Interviewer: The target is a Streptococcus transposase, possibly just one domain of it: MNSPITSIPGIGSRLGAIILAEIKTIHNFKNPNQLQAFAGLDPAIYQSGQMDNTGHMVKRGSSYLRYALIQAAKLISMYSPHFKAYLRLKISQGKHYNVAVTLVAKKLIRIIYHLLKNNQTFDEAKLR

The starting nanobody is: QVQLVESGGGLVQAGDSLRLSCAASGLTFGIFSMGWFRQAPGREREFVASIDSLGFTNYGTDSVKGRFAISRDNAKNTMYLQMNSLKPEDTAVYYCAADADELSGGRADYWGQGTQVTVSS

The two are predicted to dock like this:
Amino acid sequence: MNSPITSIPGIGSRLGAIILAEIKTIHNFKNPNQLQAFAGLDPAIYQSGQMDNTGHMVKRGSSYLRYALIQAAKLISMYSPHFKAYLRLKISQGKHYNVAVTLVAKKLIRIIYHLLKNNQTFDEAKLR
Amino acid sequence: QVQLVESGGGLVQAGDSLRLSCAASGLTFGIFSMGWFRQAPGREREFVASIDSLGFTNYGTDSVKGRFAISRDNAKNTMYLQMNSLKPEDTAVYYCAADADELSGGRADYWGQGTQVTVSS
Repeated sequence: MNSPITSIPGIGSRLGAIILAEIKTIHNFKNPNQLQAFAGLDPAIYQSGQMDNTGHMVKRGSSYLRYALIQAAKLISMYSPHFKAYLRLKISQGKHYNVAVTLVAKKLIRIIYHLLKNNQTFDEAKLR
Repeated sequence: QVQLVESGGGLVQAGDSLRLSCAASGLTFGIFSMGWFRQAPGREREFVASIDSLGFTNYGTDSVKGRFAISRDNAKNTMYLQMNSLKPEDTAVYYCAADADELSGGRADYWGQGTQVTVSS
């Protein structure tokens, strides 16, 4: 696997391959919001109940990409101080674990967009 | 206990520059979105700018975008607002805000007490 996303803690060869296969090329997406929508990662659906347009987007998004990102989010939350702190904060604010992990996945897909767009490796120290 | 403390406000002339700072304590700074809101007398508080934990910025109006620049220094737990080409209509109390997610829409987890910026013509 010769992709910058495998430098992300929690994304190895298997998850990396799934993520890259579902994205195909980062140039299909004008901005990170489009990639996030394609992955079906909108925590408002899981928190607020009814979201007509968002609900249709989640139902029609890539289920394989979403699954891979949720698994990666669980792993990065164990290995990255930044994501561990974020997960702990959301749980302390009363979010159910599955909601908090989905929020981690939302941040993670935006990082994936950046790394793929700029052909850069992950650097924990650059999270600002 | 979370505290956000603004500084750098003051009285300046139209066309001048000013840099606001917001020092944060009691939170894990690097995972929060940070932002600035302002409120002029008799007006509702308005969104000025935000910068999220990944460094993406957002600005409230076109007149602010291009004159103001938001930045953050996670090593110092400090957020900044560089305000250039100031106009009398920029006169307001400027508030620092922090939220774990997004700051648009006037809602935030934490607020500072504000710093006055006054721009004379």

Designer: All structures and binding changes here are computed predictions, not laboratory measurements.

Interviewer: Numbering sequentially along each chain, the first mutation is Asp52Arg, in the nanobody's CDR2. What does the aspartate touch, and what follows?

Designer: The starting design has no reliable placement on the target, so I can't assign it a partner. The variant is predicted to bind worse. Its placement is also uncertain, leaving no contacts to explain why this charge reversal costs anything.

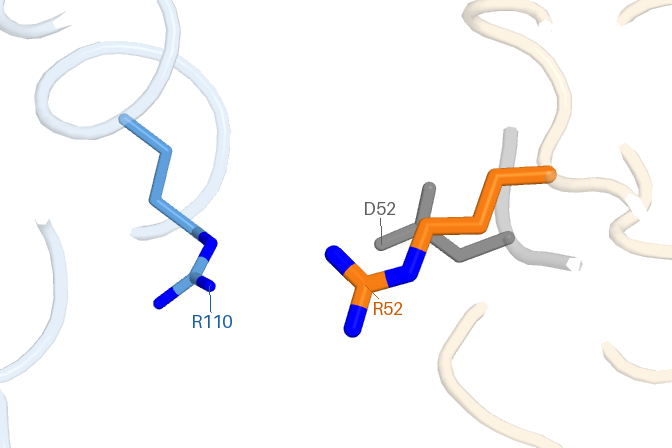
Asp52Arg near target Arg110, with the old side chain gray, the new one orange and target residues blue. Each close-up shows one of several predicted models, with close polar atoms joined by dashes; the text goes by what most predictions agree on, which may be fewer bonds.

Interviewer: What about Ala100Asn, in CDR3?

Designer: The alanine likewise has no dependable contacts. With the larger, polar asparagine, predicted affinity decreases. The binding position remains unresolved, and the starting design stays the incumbent.

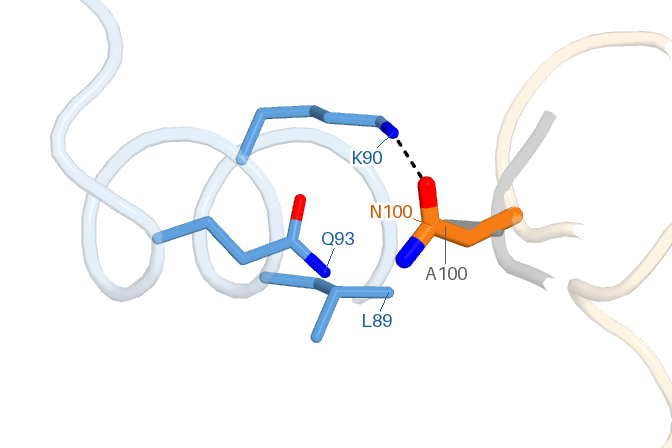
Ala100Asn with target Leu89, Lys90 and Gln93.

Interviewer: Next door, Asp101Glu keeps the charge and lengthens the side chain.

Designer: What Asp101 touches is unknown at this stage. The mutation is computed to be unfavorable, and without a trustworthy model of either complex, I can't say why.

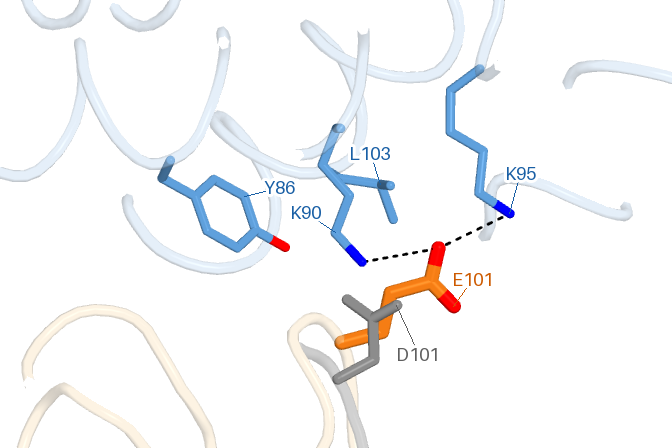
Asp101Glu with target Tyr86, Lys90, Lys95 and Leu103.

Interviewer: And Asp101Ser, which shortens that side chain and removes its charge?

Designer: Starting from the same unplaced aspartate, this is expected to reduce affinity. The variant finds no clear position either, so Asp101 stays, for reasons the contacts don't reveal.

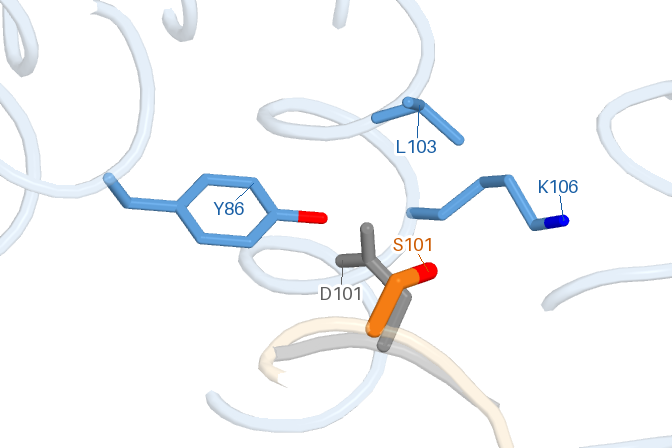
Asp101Ser with target Tyr86, Leu103 and Lys106, the old binder laid onto the new pose.

Interviewer: Further along CDR3 comes Asp109Glu.

Designer: Asp109 has no identifiable partner. This variant is predicted to bind better and becomes the incumbent. The nanobody now takes a defined position, with Glu109 hydrogen bonding to Gln93 on a target helix. The extra methylene may let the carboxylate reach a partner that aspartate cannot.

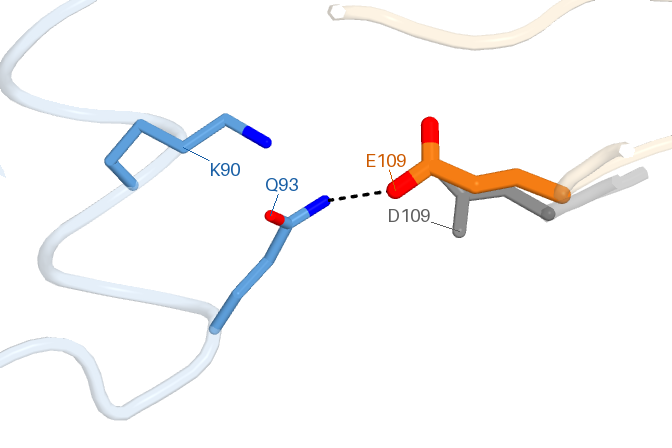
Asp109Glu with target Lys90 and Gln93.

Interviewer: How does Asp101Glu fare on this new background?

Designer: Here Asp101 hydrogen bonds to target Tyr86 and forms a salt bridge with target Lys90. With glutamate, the modelled interface deteriorates sharply, and the defined placement is lost. The charge is unchanged, so geometry is the likely problem: a longer side chain may carry the carboxylate past its partners.

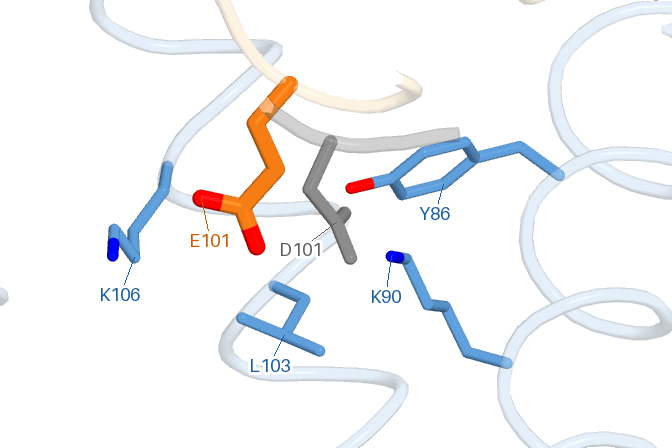
Asp101Glu with target Tyr86, Lys90, Leu103 and Lys106.

Interviewer: What happens with Ala100Tyr?

Designer: The incumbent's Ala100 lightly brushes target Tyr86, Leu89, Lys90 and Lys107. Tyrosine is predicted to bind far worse, and the model can no longer place the nanobody with confidence. A small residue with that many neighbors probably has little room to grow, which would also fit the asparagine result.

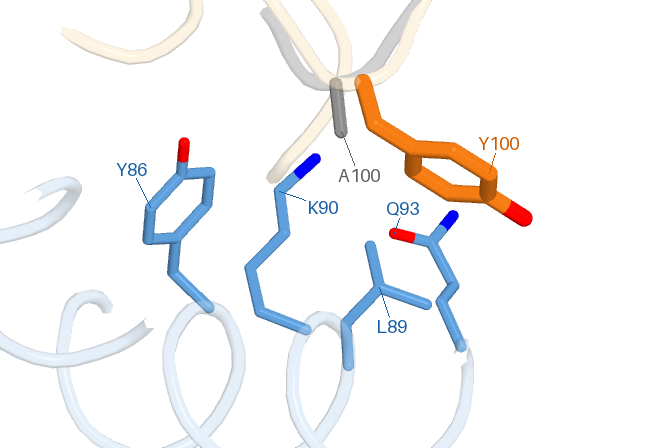
Ala100Tyr with target Tyr86, Leu89, Lys90 and Gln93.

Interviewer: Now a pair, Thr28Ile + Ser53Asn.

Designer: Thr28, in CDR1, has no consistent contact with the target. Ser53, in CDR2, just grazes target His82, Lys107 and Leu127. Together the mutations bring a large decrease in predicted affinity, and the placement becomes uncertain. Neither appears alone, so I can't divide the blame, and Glu109 remains the only change carried forward.

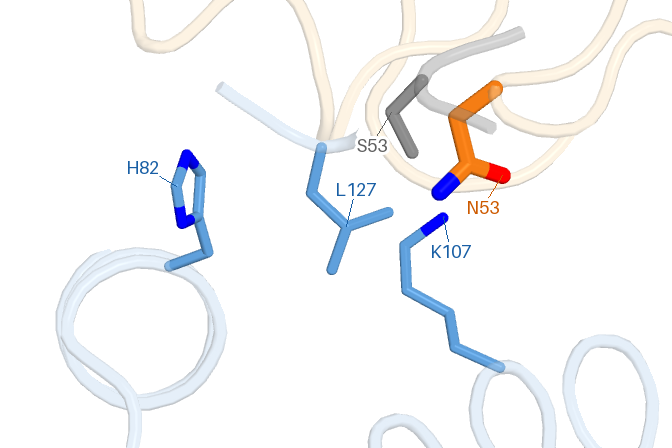
Ser53Asn with target His82, Lys107 and Leu127.

Interviewer: Gly30Ser adds a small side chain in CDR1.

Designer: Gly30 makes faint contact with target His82 and Leu127. The modelled interface improves, and Ser30 joins the incumbent. It keeps those light contacts and also brushes Arg128, the target's terminal residue. That is little to explain the gain; serine may also steady the loop, being less flexible than glycine.

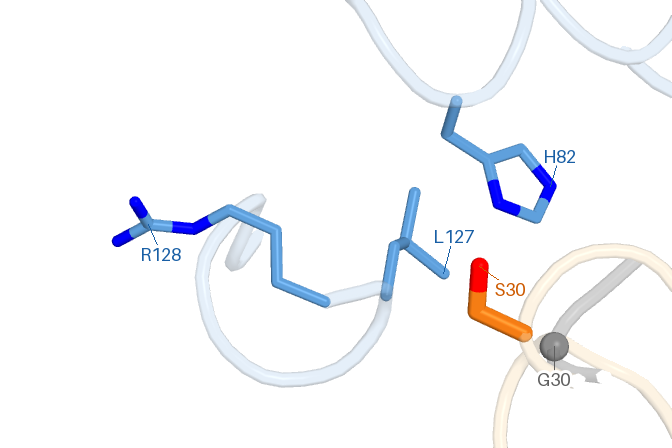
Gly30Ser with target His82, Leu127 and Arg128.

Interviewer: Asp101Asn keeps the shape and drops the charge. What does that do?

Designer: Asp101 still engages target Tyr86 and Lys90. Asparagine is computed to be strongly unfavorable, leaving no dependable binding position. An amide can hydrogen bond but cannot form a salt bridge. Taken with the serine and glutamate variants, this suggests the position needs both a negative charge and a short reach.

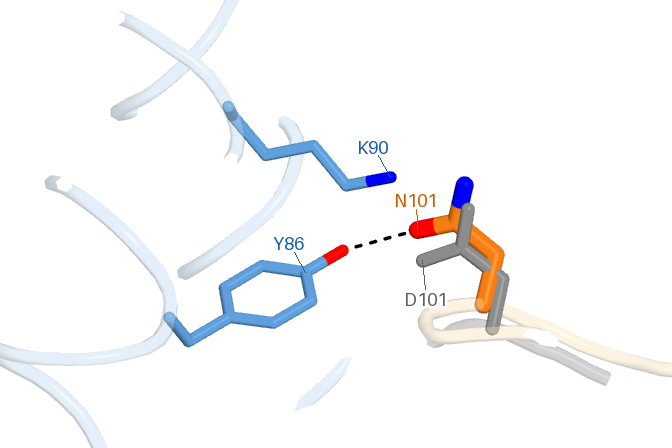
Asp101Asn with target Tyr86 and Lys90.

Interviewer: What about an aromatic ring in CDR2, with Ser53Phe?

Designer: Ser53 has only its glancing contacts with target His82, Lys107 and Leu127. The variant is predicted to bind worse, so the incumbent stands. Yet the ring rests against all of those residues, plus target Phe83 and Ile111. Nanobody Ser30 gains a hydrogen bond to the backbone of target Leu127, and the Ala100 backbone gains one to target Lys107, while nanobody Leu54 loses its packing against Leu127. These contacts don't readily explain the decline: a busier interface need not be a better one.

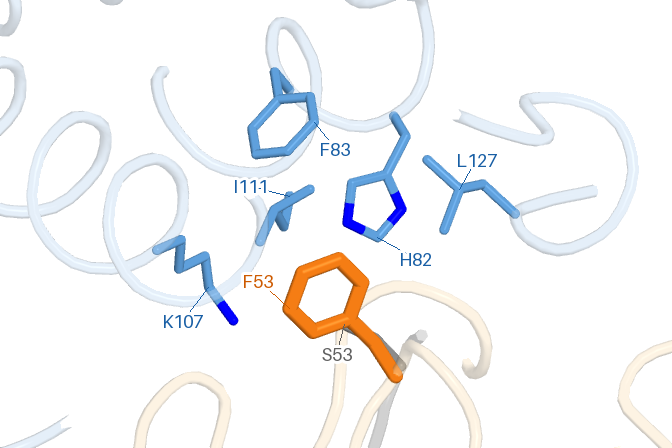
Ser53Phe with target His82, Phe83, Lys107, Ile111 and Leu127.

Interviewer: And the combination Ser53Phe + Ala100Ser?

Designer: Ser53 starts as before, and Ala100 lies loosely against target Tyr86, Leu89, Lys90 and Lys107. The pair is expected to enhance affinity, and both enter the incumbent. Phe53 settles against target His82, Lys107, Ile111 and Leu127, again at the cost of Leu54's contact with Leu127. Ser100 hydrogen bonds to target Lys90, which also gains a salt bridge from nanobody Glu109.

Compared with Ser53Phe alone, Ala100Ser makes the difference, probably by supplying a hydroxyl small enough for a tight space. Whether it would help without the phenylalanine is unknown.

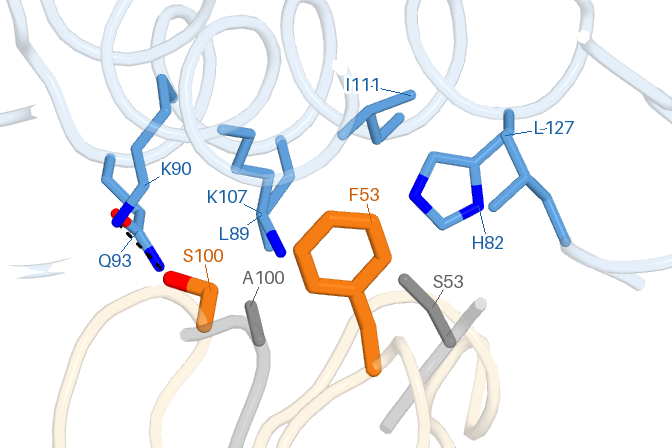
Ser53Phe + Ala100Ser with target His82, Leu89, Lys90, Gln93, Lys107, Ile111 and Leu127.

Interviewer: Back in CDR1, Ile31Leu swaps one isomer for another.

Designer: Ile31 sits against target His82, Tyr86 and Leu89. Predicted affinity increases greatly, making this the incumbent. Leu31 keeps those partners, adds target Ala85, and hydrogen bonds through its backbone to target Lys107.

The other loops adjust too. The Ser100 backbone bonds to target Tyr86, and nanobody Asp101 and Glu102 both form salt bridges with target Lys106. Asp101 gives up Tyr86 and Lys90, and Phe53 comes away from His82. Leucine branches farther from the backbone than isoleucine, which may let it nestle against the helix and reseat the whole nanobody.

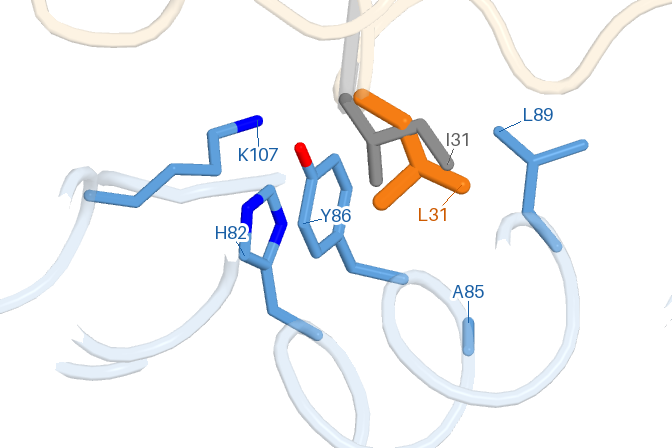
Ile31Leu with target His82, Ala85, Tyr86, Leu89 and Lys107.

Interviewer: Leu54Glu puts a charge into CDR2.

Designer: Leu54 leans on target Arg110 and Ile111. Predicted affinity is essentially unchanged, and the incumbent keeps its leucine. Glu54 retains the Ile111 contact but no longer packs against Arg110, and no salt bridge appears. Its methylenes may stand in for part of the leucine. An opposite charge nearby evidently doesn't guarantee a pairing.

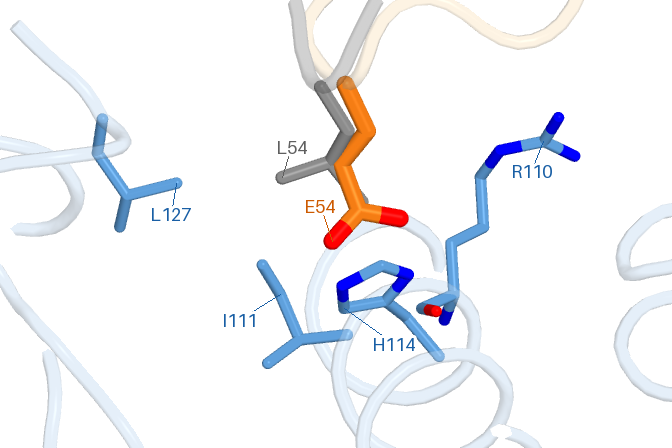
Leu54Glu with target Arg110, Ile111, His114 and Leu127.

Interviewer: What does Phe53Leu do?

Designer: Phe53 now covers target Lys107, Ile111 and Leu127. With leucine, the variant is predicted to bind much worse. Leu53 contacts target His82 and Lys107 but misses Ile111 and Leu127. Nanobody Leu31 also loses its backbone bond to Lys107, and Leu54 its packing against Arg110. In this arrangement, the broad ring seems to span a hydrophobic patch that leucine cannot, although the earlier Ser53Phe result shows that its value depends on the surrounding residues.

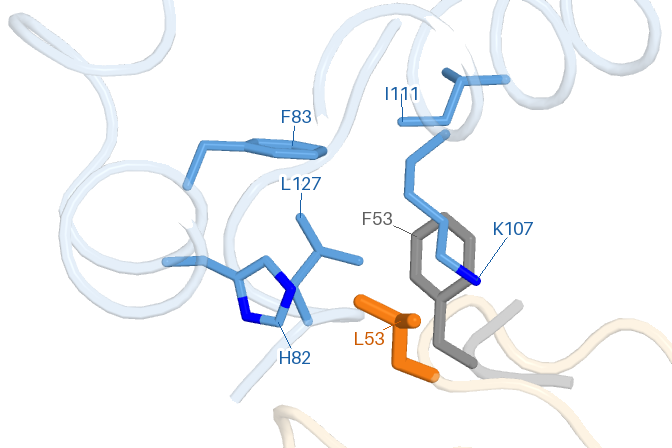
Phe53Leu with target His82, Phe83, Lys107, Ile111 and Leu127.

Interviewer: And Leu54Val?

Designer: Leu54 again starts against target Arg110 and Ile111. The modelled interface deteriorates severely, so leucine stays. Valine keeps both partners, but nanobody Leu31 loses target Ala85 and Phe53 loses target Leu127. New hydrogen bonds, from Ser30 to the backbone of target Arg128 and from the Ser100 backbone to target Lys107, apparently don't compensate. Since glutamate is tolerated, shape probably matters more here than hydrophobicity: a short side chain branched next to the backbone may shift the loop and disturb its neighbors.

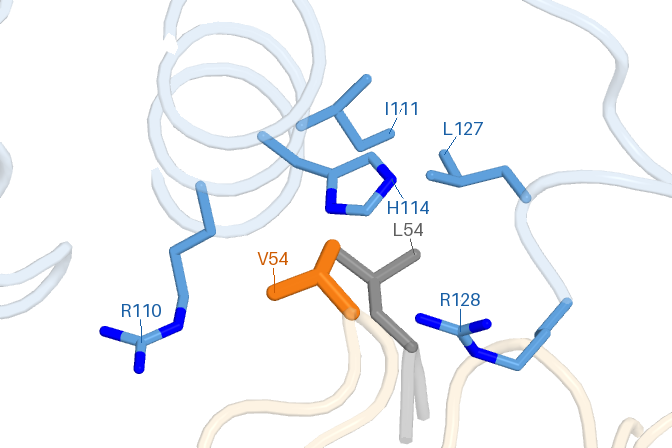
Leu54Val with target Arg110, Ile111, His114, Leu127 and Arg128.

Interviewer: Which design comes out best overall?

Designer: The one carrying Gly30Ser + Ile31Leu + Ser53Phe + Ala100Ser + Asp109Glu. It is predicted to bind far better than the starting nanobody, with a confidently modelled interface.

Its sequence is: QVQLVESGGGLVQAGDSLRLSCAASGLTFSLFSMGWFRQAPGREREFVASIDFLGFTNYGTDSVKGRFAISRDNAKNTMYLQMNSLKPEDTAVYYCAADSDELSGGRAEYWGQGTQVTVSS

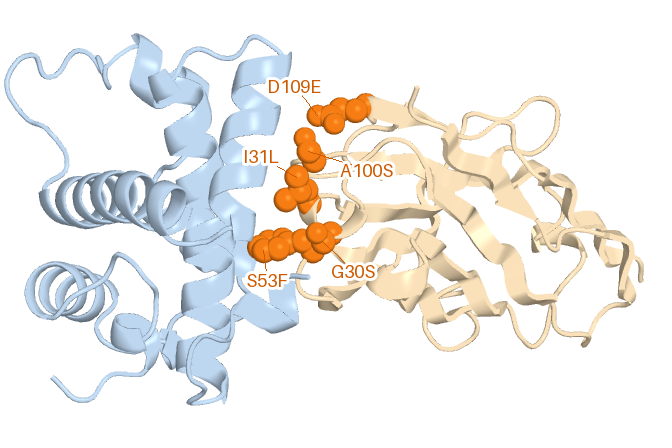
The whole final complex, with the target pale blue, the binder pale orange and the side chains that differ from the start as orange spheres.

Interviewer: So what does this target want from a binder?

Designer: The predictions favor well-shaped hydrophobic side chains against its helices, with acidic residues meeting its lysines and arginine. In CDR1, Leu31 fits against target His82, Ala85, Tyr86 and Leu89, and Phe32 also contacts Leu89. In CDR2, Phe53, favored in the company of Ser100, covers target Lys107, Ile111 and Leu127, while position 54 takes a longer side chain, such as leucine, against target Arg110 and Ile111.

On the polar side, nanobody Asp52 pairs with target Arg110, and Asp101 and Glu102 with target Lys106. Glu109 reaches target Lys90 and Gln93, and the small Ser100 bonds to target Lys90 and, through its backbone, Tyr86. Nanobody Ser30 and framework Asn74 meet the target's tail at Arg128.

The predictions argue against bulk at nanobody position 100, lengthening or neutralizing Asp101, and shrinking Phe53 to leucine or Leu54 to valine; with less certainty, they also disfavor arginine at 52. Even conservative swaps deserve individual attention, because here a single methylene or a shifted branch can transform the modelled interface.